Nanobody design against an SCP domain-containing protein

The target is an SCP domain-containing protein, possibly a single domain of a longer chain.

Target sequence: MNAERGKAGCQALTLNPTLTKAAQAHSEDMAAHQNMSHTGSDGSSPGDRITRAGYTWSSYGENVAYGYGTAEQVMAAWMSSPGHRANILNCGFQEIGVGLAQPGSYWTQDFGTAR

Starting nanobody, with residues numbered sequentially along the chain: EVQLVESGGGLVQAGESLRLSCAASGSTSSIFEMGWYRQPPGKQREGVAAISLFDLVSYAESVKGRFAISKANAKNTVYLQMNSLRPEDTAVYYCKVRTSRREYWGQGTQVTVSS

Structure prediction before any mutation:
């Protein structure tokens, strides 16, 4: 994560517990429904979820995936995907929350910049 | 399913260092975040430091620059290096791990910093 951002000239992302609460809840939602989506089962967007968790954002982003067994595997897949890579290499983001849930290995990255 | 063994606490004088260890055993392949919380006398438990997926870390503001979290993946062990200890760092320190299914807590180890 931060090694790839360093190559792009970005500051390191800091793990944020509020974004992690949102990311973990979304991973659990996707695993419970076996459905990978940026839209929650309640119709929520990533912005809705991180606001609901208590994060006051000026910008946000989200990457999701399923079925990867390791953090290295999912990171390689995201870096090979232009849309996902753009979130990881967005120098405007300052903070990140991460989630992983079973069954199905549902991963979530929620990126944010605080207001 | 996950057992945590904490060590390294004790009594030290202000300005000295301690290194806490937390070794995880059992179903450790699903652990994706390890960290430290503390409960000062008469106060609520508060987060100290965490290390998560993608080598992401966080620190409480009061410990930045003095404490360092690291992990040894091969040993499923997280460390907290506590330098420049102050009397206000006196607390019971708890290891916490997150898996894709639940959180686990250690029993705590006492750190006492005398002036």
């Amino acid at each position: 994560m931060n090694a790839e951002r360093g190559k792009a000239g970005c500051q390191a992302l800091t793990l944020n517990p509020t974004l992690t609460k949102a990311a973990q809840a979304h991973s659990e939602d996707m695993a419970a429904h076996q459905n990978m989506s940026h839209t929650g089962s309640d119709g929520s967007s990533p912005g809705d979820r991180i606001t609901r968790a208590g994060y006051t954002w000026s910008s946000y982003g989200e990457n999701v995936a399923y079925g990867y067994g390791t953090a290295e595997q999912v990171m390689a897949a995201w870096m090979s995907s232009p849309g996902h890579r753009a979130n990881i290499l967005n120098c405007g983001f300052q903070e990140i929350g991460v989630g992983l849930a079973q069954p199905g290995s549902y991963w979530t990255q929620d990126f944010g910049t605080a207001r | 399913e996950v057992q945590l063994v904490e060590s390294g606490g004790g009594l030290v004088q202000a300005g000295e260092s301690l290194r806490l260890s937390c070794a995880a055993s059992g179903s450790t392949s699903s652990i994706f975040e390890m960290g430290w919380y503390r409960q000062p006398p008469g106060k609520q438990r508060e987060g100290v430091a965490a290390i998560s997926l993608f080598d992401l870390v966080s620190y409480a503001e009061s410990v930045k620059g003095r404490f360092a979290i690291s992990k040894a993946n091969a040993k499923n062990t997280v460390y907290l290096q506590m330098n420049s200890l102050r009397p206000e760092d006196t607390a019971v320190y708890y290891c916490k791990v997150r898996t894709s299914r639940r959180e686990y807590w250690g029993q705590g180890t006492q750190v006492t910093v005398s002036s």

Every structure and every binding outcome described here was computed by a prediction model; nothing was measured at the bench.

1. The first design carries Ser52Ile + Val57Thr, both in CDR2. If the pair is introduced, the predicted verdict for binding is impairment. In the starting nanobody, Ser52 packs against the target's Leu15, and Val57 pairs with Leu15 backbone to backbone. Ile52 keeps Leu15 and adds the target's Val98, but Thr57 no longer holds a steady contact. Elsewhere, the binder's Ser58 lets go of Leu15 and its Arg98 loses a hydrogen bond to the target's Gln24. The likely reading is that extra greasy contact at 52 doesn't repay those losses, though the pair can't say which mutation is responsible. The starting nanobody remains the best design so far.

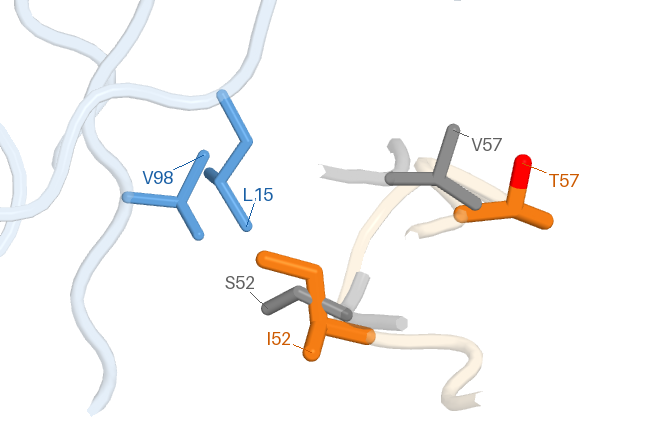
Ser52Ile and Val57Thr beside target residues Leu15 and Val98, with the old side chains in gray, the new ones in orange and the target in blue. The close-ups each come from a single predicted structure, whose polar contacts are dashed; the text follows the consensus of the predictions, so the two can differ.

2. Next comes Phe32Tyr in CDR1 + Leu56Val in CDR2, again on the starting nanobody. The pair seems to help binding, by the model's prediction. Phe32 packs on the target's Leu100; Tyr32 instead settles against Thr20 and Gln24, where a ring with a polar hydroxyl plausibly fits better than a purely greasy one. Leu56 touches Leu15 and Ile96, whereas the smaller Val56 reaches Met1, Leu13, Thr14, Leu15 and Ile96. The binder's Arg98 gives up its hydrogen bond to Gln24, evidently without spoiling the result. The two mutations arrive together, so neither earns the credit alone. This becomes the best design so far.

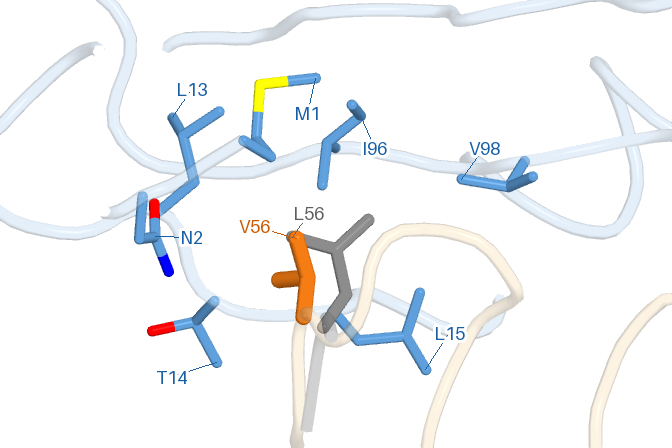
Leu56Val beside target residues Met1, Asn2, Leu13, Thr14, Leu15, Ile96 and Val98.

3. Arg98Phe + Ser100Asp changes two CDR3 positions. With this pair, predicted binding comes out much weaker than for the best design so far. Beforehand, Arg98 only grazes the target's Thr20, while Ser100 packs on Glu28 and Ala101. Afterwards the model can't place either new side chain reliably, so there are no new contacts to interpret. Phe98 does remove a positive charge and put a bulky ring in its place, which may be unwelcome near the polar Thr20, but the pair leaves the blame unassigned. The design is dropped.

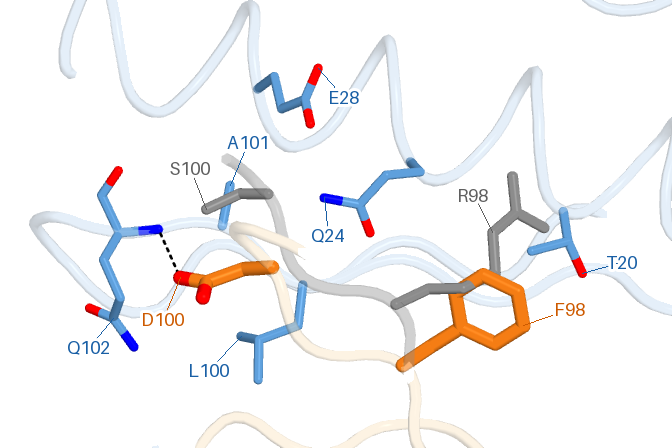
Arg98Phe and Ser100Asp beside target residues Thr20, Gln24, Glu28, Leu100, Ala101 and Gln102.

4. Tyr32Phe + Glu33Met alters two neighbors in CDR1. Predicted affinity is decreased relative to the best design so far. Tyr32 sits on the target's Thr20 and Gln24; Phe32 keeps Gln24, leaves Thr20, and turns toward Val98, Gly99 and Leu100. Met33 holds the Leu15 contact that Glu33 had and adds Thr20. Contacts are therefore gained overall, yet the prediction falls. One plausible reason is the loss of polar character, since both replacements are greasier than what they replace. Which one matters more is open, and the best design so far stands.

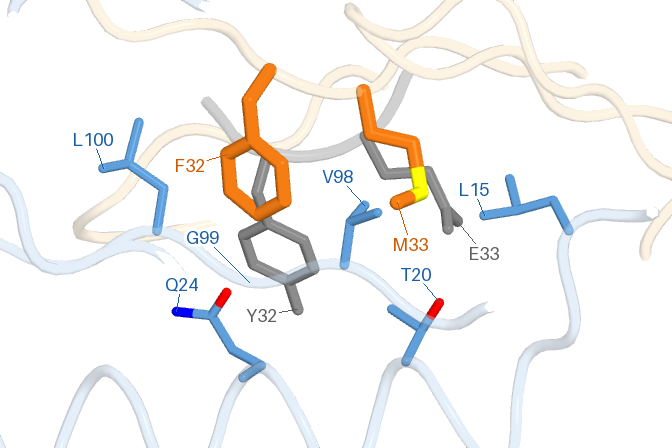
Tyr32Phe and Glu33Met beside target residues Leu15, Thr20, Gln24, Val98, Gly99 and Leu100.

5. Glu33Gln + Phe54Tyr is tried on the same parent. If tested, it should come out far behind the best design so far, according to the model. Glu33 packs on the target's Leu15. Phe54, in CDR2, is buried among Ala71, Val74, Met75, Trp78, Val98, Trp107 and Gln109. With the pair in place, neither new side chain has a dependable position. Tyrosine adds a hydroxyl to a ring surrounded mostly by greasy residues, a plausible source of trouble, but Gln33 also removes a negative charge, so the cause isn't isolated. The parent is kept.

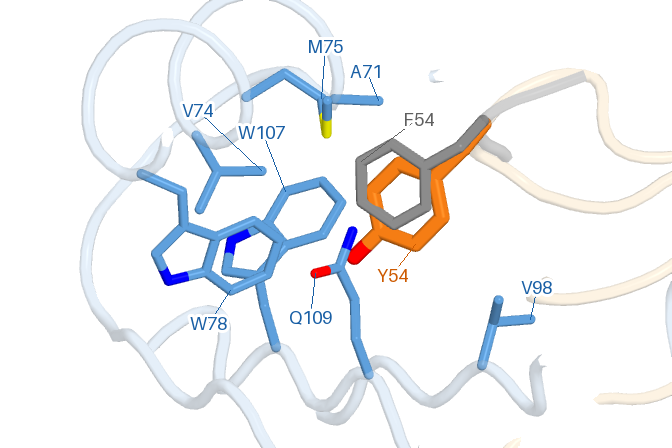
Phe54Tyr beside target residues Ala71, Val74, Met75, Trp78, Val98, Trp107 and Gln109.

6. Ile51Val + Phe54Met stays within CDR2. If the pair is introduced, the predicted verdict is severe impairment. Residue 51 has only a slight brush with the target's Leu15, before and after. Met54 still reaches Ala71, Met75, Trp78, Val98 and Trp107, but gives up Val74 and Gln109. Methionine is greasy yet has no aromatic ring, so it probably fills this pocket less well than phenylalanine. Ile51Val could contribute too, despite its faint contact. Nothing is carried forward.

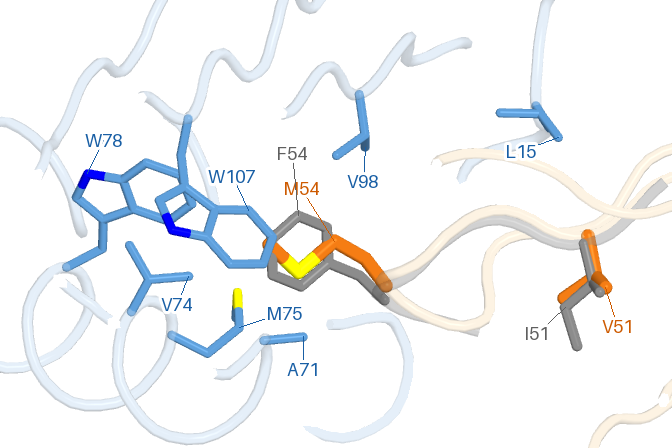
Phe54Met and Ile51Val beside target residues Leu15, Ala71, Val74, Met75, Trp78, Val98 and Trp107.

7. Ile51Leu is a single mutation, swapping one greasy side chain for another of equal size but different shape. It seems to hurt binding badly in the prediction. Leu51 has the same marginal contact with the target's Leu15 as Ile51. Around it, the binder's Tyr32 gains a hydrogen bond to Gln24 and Ser52 loses its packing on Val98. Those small shifts don't account for so large a drop. Perhaps residue 51 matters more for supporting the loop from within than for touching the target, but that is a guess. Ile51 stays.

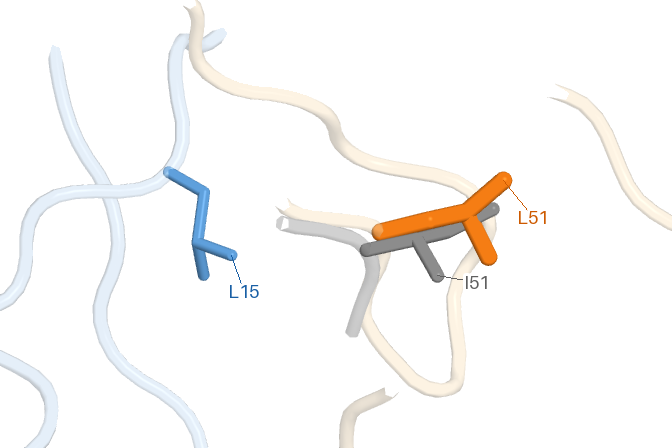
Ile51Leu beside target residue Leu15.

8. Val56Ile, also alone, adds one carbon to a CDR2 side chain. With it, predicted binding comes out weaker than for the best design so far. Val56 already packs on the target's Met1, Leu13, Thr14, Leu15 and Ile96; Ile56 keeps all five and adds Asn2. The contact list thus grows while the prediction worsens, and the contacts themselves don't explain it. A reasonable inference is that the space here is snug and the extra bulk costs more than it brings. Val56 is retained.

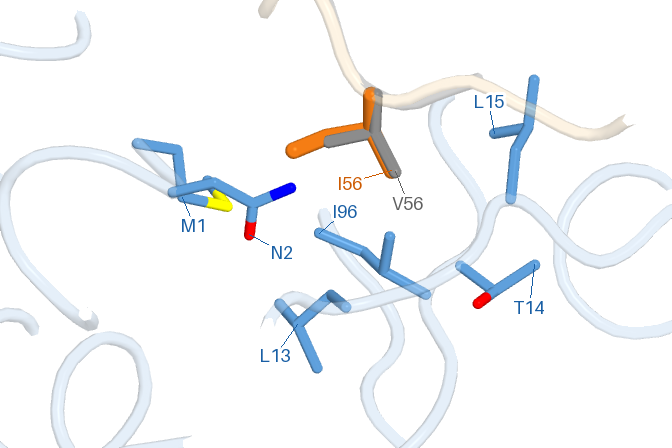
Val56Ile beside target residues Met1, Asn2, Leu13, Thr14, Leu15 and Ile96.

9. Val57Thr returns, this time with Glu103Asp in CDR3. Predicted affinity is increased relative to the best design so far. Residue 57 keeps its backbone-to-backbone hydrogen bond with the target's Leu15, unlike in the first design, where the same mutation came with Ser52Ile. Residue 103 has no steady contact with the target either before or after; its side chain merely becomes shorter, with the charge unchanged. The listed contacts offer no reason for the gain, and the pair doesn't reveal its source. Both mutations are carried forward in the new best design so far.

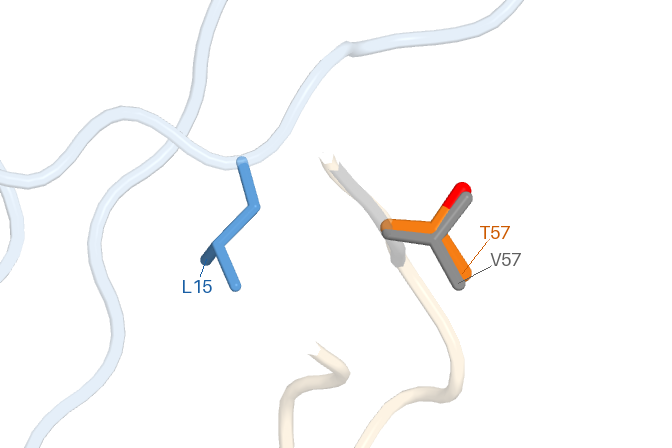
Val57Thr beside target residue Leu15.

10. Thr57Val puts valine back at 57 while leaving Asp103 in place. If tested, it should come out level with the best design so far, the model predicts. The backbone hydrogen bond to the target's Leu15 is present with either residue, which fits the result: the bond doesn't depend on the side chain. This also clarifies the previous design. Without Thr57 the predicted gain persists, so it appears to follow Glu103Asp, even though residue 103 doesn't steadily touch the target. Thr57 stays, since the swap brings no advantage.

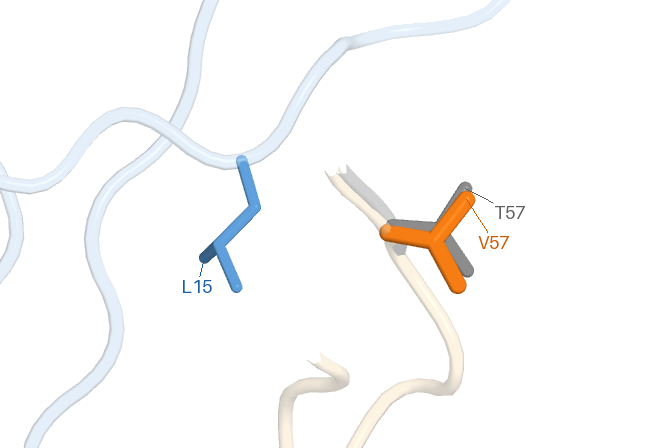
Thr57Val beside target residue Leu15.

11. Ser30Thr in CDR1 + Ala50Tyr at the edge of CDR2 enlarges two small residues. If the pair is introduced, the predicted verdict for binding is impairment. Thr30 packs on the target's Gln102, where Ser30 had only glancing contact with Leu100 and Gln102. Tyr50, despite its size, touches Leu15 no more than Ala50 did. Meanwhile the backbone of the binder's Ser29 loses its hydrogen bond to Gln102. That loss may outweigh the new packing, with added bulk a possible cause, but the two mutations can't be separated. The parent remains.

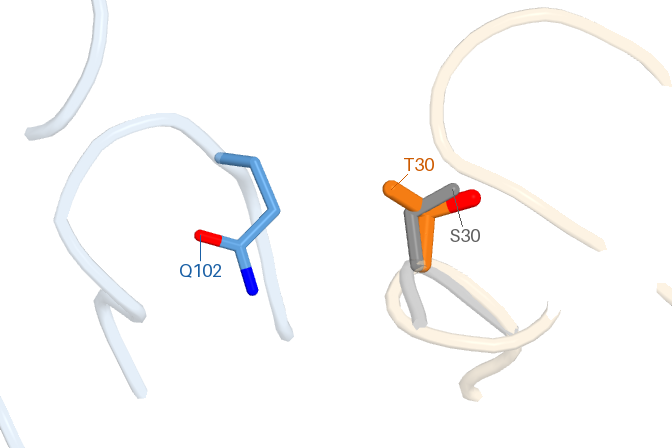
Ser30Thr beside target residue Gln102.

12. Ser100Asp now appears by itself in CDR3. It seems to help binding, as predicted. Ser100 packs only on the target's Glu28; Asp100 keeps that contact, adds Ala101, and its side chain hydrogen-bonds to the backbone of Gln102. That new polar contact is the likeliest reason for the gain, apparently enough to offset placing a negative charge near Glu28. The result also suggests that the earlier collapse with Arg98Phe wasn't due to Asp100 alone, although the surrounding design has changed since. Asp100 is kept, giving a new best design so far.

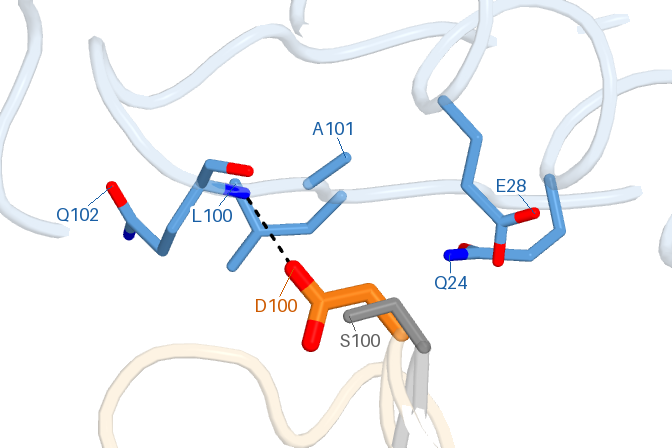
Ser100Asp beside target residues Gln24, Glu28, Leu100, Ala101 and Gln102.

13. Ser29Gln in CDR1 + Ser58Thr in CDR2 follows. With the pair, predicted binding comes out about equal to the best design so far. Residue 29 makes its hydrogen bond to the target's Gln102 through its own backbone, and Gln29 preserves it. Thr58 continues to pack on Leu15 as Ser58 did. With the contacts at both positions intact, an unchanged prediction is easy to accept, though small opposing effects could be hidden. The serines stay.

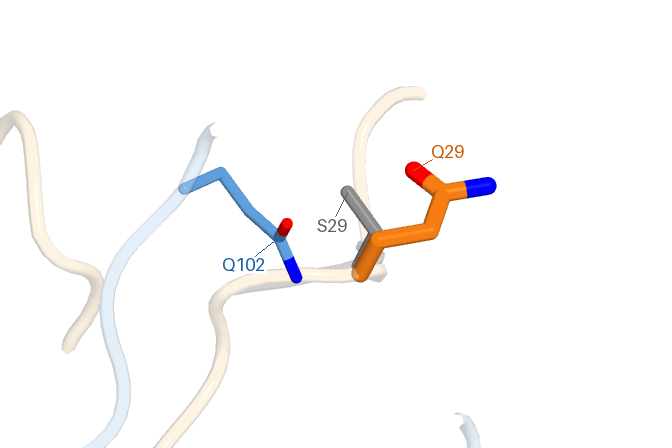
Ser29Gln beside target residue Gln102.

14. Val56Leu restores the starting residue at 56, on its own. Predicted affinity is greatly decreased relative to the best design so far. Leu56 holds the target's Met1, Leu15 and Ile96 but loses Leu13 and Thr14. Neighbors suffer as well: the binder's Tyr32 leaves Gly99, Glu33 leaves Leu15, and Ser52 leaves Val98, while Leu53 gains Gly99. The larger side chain probably fits this spot poorly and disturbs the residues around it. Val56 holds its place.

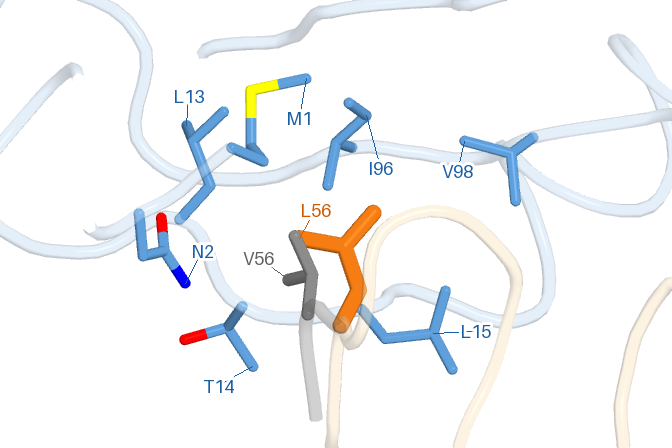
Val56Leu beside target residues Met1, Asn2, Leu13, Thr14, Leu15, Ile96 and Val98.

15. Ala50Val + Ser52Thr adds modest bulk at two CDR2 positions. If tested, it should come out behind the best design so far, by prediction. Val50 packs properly on the target's Leu15, and Thr52 keeps both Leu15 and Val98. The losses are next door: the binder's Leu53 drops Val98 and Leu100, and Phe54 drops Gln109. The added bulk may push these neighbors out of place, for a net loss, but the pair doesn't show which mutation does so. Neither is adopted.

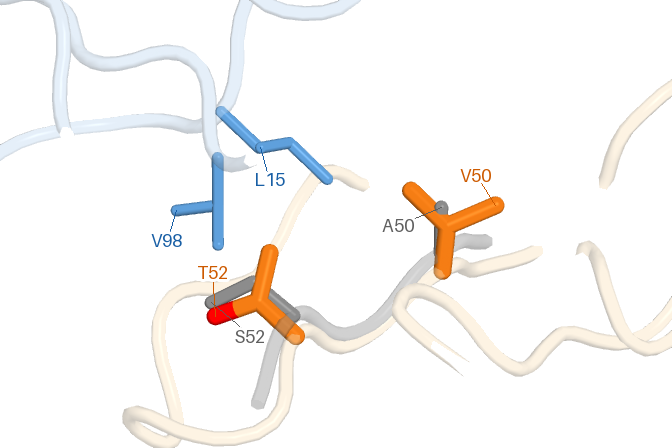
Ser52Thr and Ala50Val beside target residues Leu15 and Val98.

16. Ser29Arg + Ser30Ile remodels the tip of CDR1. If the pair is introduced, the predicted verdict is severe impairment. Ile30 packs on the target's Leu100 and Gln102, more firmly than Ser30 did, but Arg29 has no steady contact and the backbone hydrogen bond to Gln102 is gone. The binder's Tyr32 shifts too, trading Thr20 and Gly99 for Leu100 and a hydrogen bond to Gln24. Two larger side chains, one charged, plausibly upset the loop, with their shares unresolved. The parent is kept.

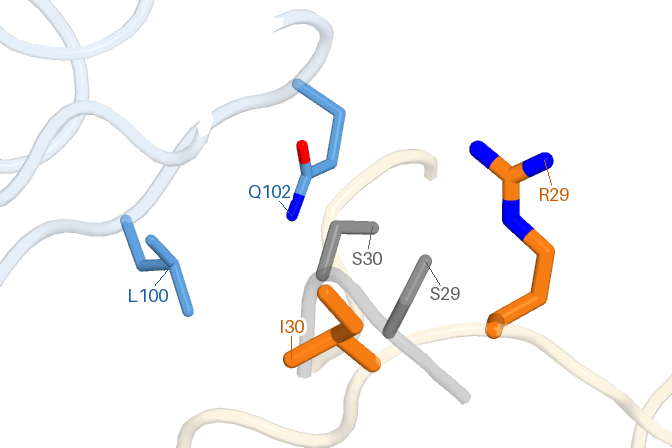
Ser30Ile and Ser29Arg beside target residues Leu100 and Gln102.

17. Phe54Ile + Asp100Ala shortens one side chain in CDR2 and another in CDR3. The pair seems to hurt binding badly, the model predicts. Ile54 keeps the target's Met75 and Val98 and picks up Met1, but abandons Ala71, Val74, Trp78, Trp107 and Gln109. Ala100 still packs on Glu28, yet loses Ala101 and can't make the side-chain hydrogen bond to Gln102. Both losses point the same way: less aromatic surface in the pocket and one polar contact fewer. Their separate costs are unknown. Phe54 and Asp100 remain.

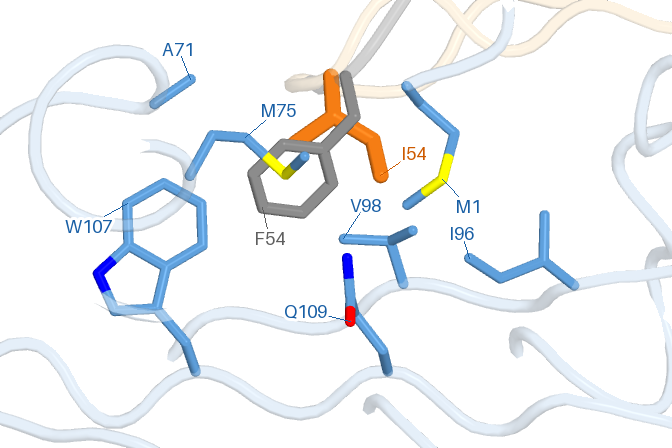
Phe54Ile beside target residues Met1, Ala71, Met75, Ile96, Val98, Trp107 and Gln109.

18. Ala50Ile + Leu53Val trades bulk between two CDR2 positions. With the pair, predicted binding comes out about equal to the best design so far. Ile50 packs on the target's Leu15, which Ala50 barely meets. Val53, shorter than leucine, gives up Val98, Leu100 and Trp107 and rests on Ala71 instead. The gain at 50 may compensate for the loss at 53, or neither may matter much; the pair can't distinguish these. With no predicted advantage, the parent is retained.

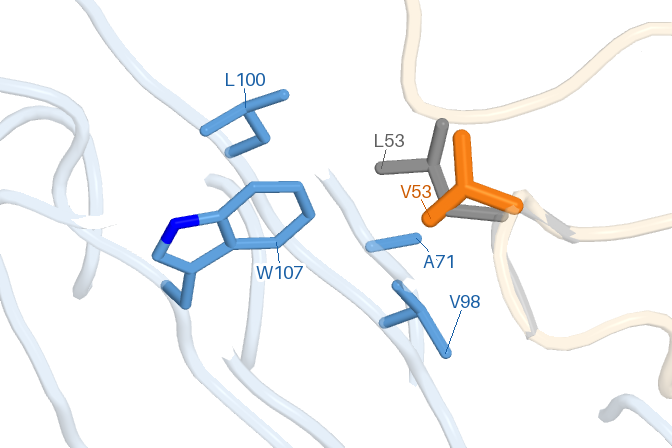
Leu53Val beside target residues Ala71, Val98, Leu100 and Trp107.

19. Ser52Leu + Phe54Tyr is made on the same parent. Predicted affinity is greatly decreased relative to the best design so far. Leu52 still packs on the target's Leu15 and Val98, but Tyr54 contacts only Ala71 and Glu72, and the whole nanobody sits differently on the target. The binder's Tyr32 moves from Thr20 and Gln24 packing to Val98 and Leu100, with a hydrogen bond to Gln24, and Ser29 loses its backbone bond to Gln102. Tyrosine's polar hydroxyl may be poorly suited to the greasy pocket, though Leu52 could share the blame. The pair is rejected.

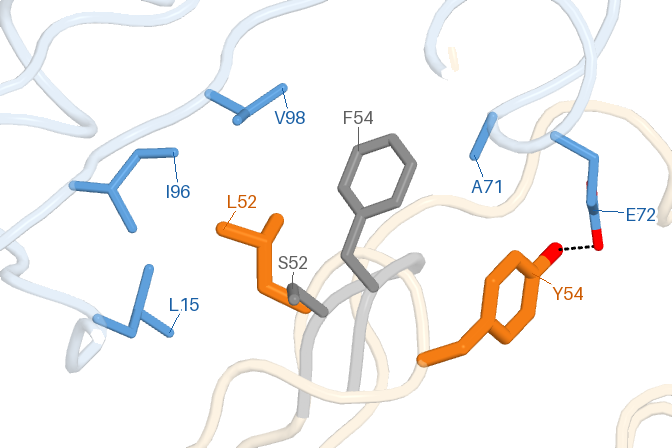
Phe54Tyr and Ser52Leu beside target residues Leu15, Ala71, Glu72, Ile96 and Val98, with the old binder laid onto the new pose.

The overall best is the design that took up Ser100Asp. It differs from the starting nanobody by Phe32Tyr, Leu56Val, Val57Thr, Ser100Asp and Glu103Asp, and is predicted to bind far better than the start.

Final nanobody: EVQLVESGGGLVQAGESLRLSCAASGSTSSIYEMGWYRQPPGKQREGVAAISLFDVTSYAESVKGRFAISKANAKNTVYLQMNSLRPEDTAVYYCKVRTDRRDYWGQGTQVTVSS

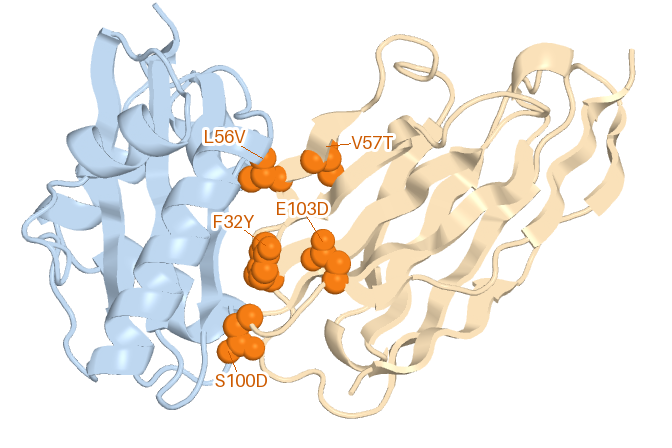
The whole final complex, with the target in pale blue, the binder in pale orange and the side chains that differ from the start as orange spheres.

What this target wants from a binder, as far as the predictions favor anything, is a CDR2 that fills a greasy pocket, flanked by polar contacts from CDR1 and CDR3. Position 54 calls for phenylalanine: tyrosine, methionine and isoleucine all came with large predicted losses, though always beside a second mutation. Position 56 favors valine, and here single mutations show that isoleucine and leucine are too much. Position 51 favors isoleucine over leucine, for reasons the contacts don't reveal. At 52, small serine looks safest, since every larger replacement sat in a losing pair. Position 57 needs its backbone bond to the target's Leu15, and valine or threonine serves equally.

In CDR1, the predictions lean toward tyrosine at 32 and glutamate at 33, on paired evidence only. Keep the backbone bond from residue 29 to the target's Gln102; glutamine at 29 is tolerated, while arginine alongside Ile30 is not. In CDR3, aspartate at 100 is favored for its side-chain bond to the Gln102 backbone, and aspartate at 103 appears helpful without touching the target. Phenylalanine at 98 is best avoided, with the caution that it was tried only in a pair. Above all, don't add bulk just to collect contacts: several designs here gained them and were still predicted to bind less well.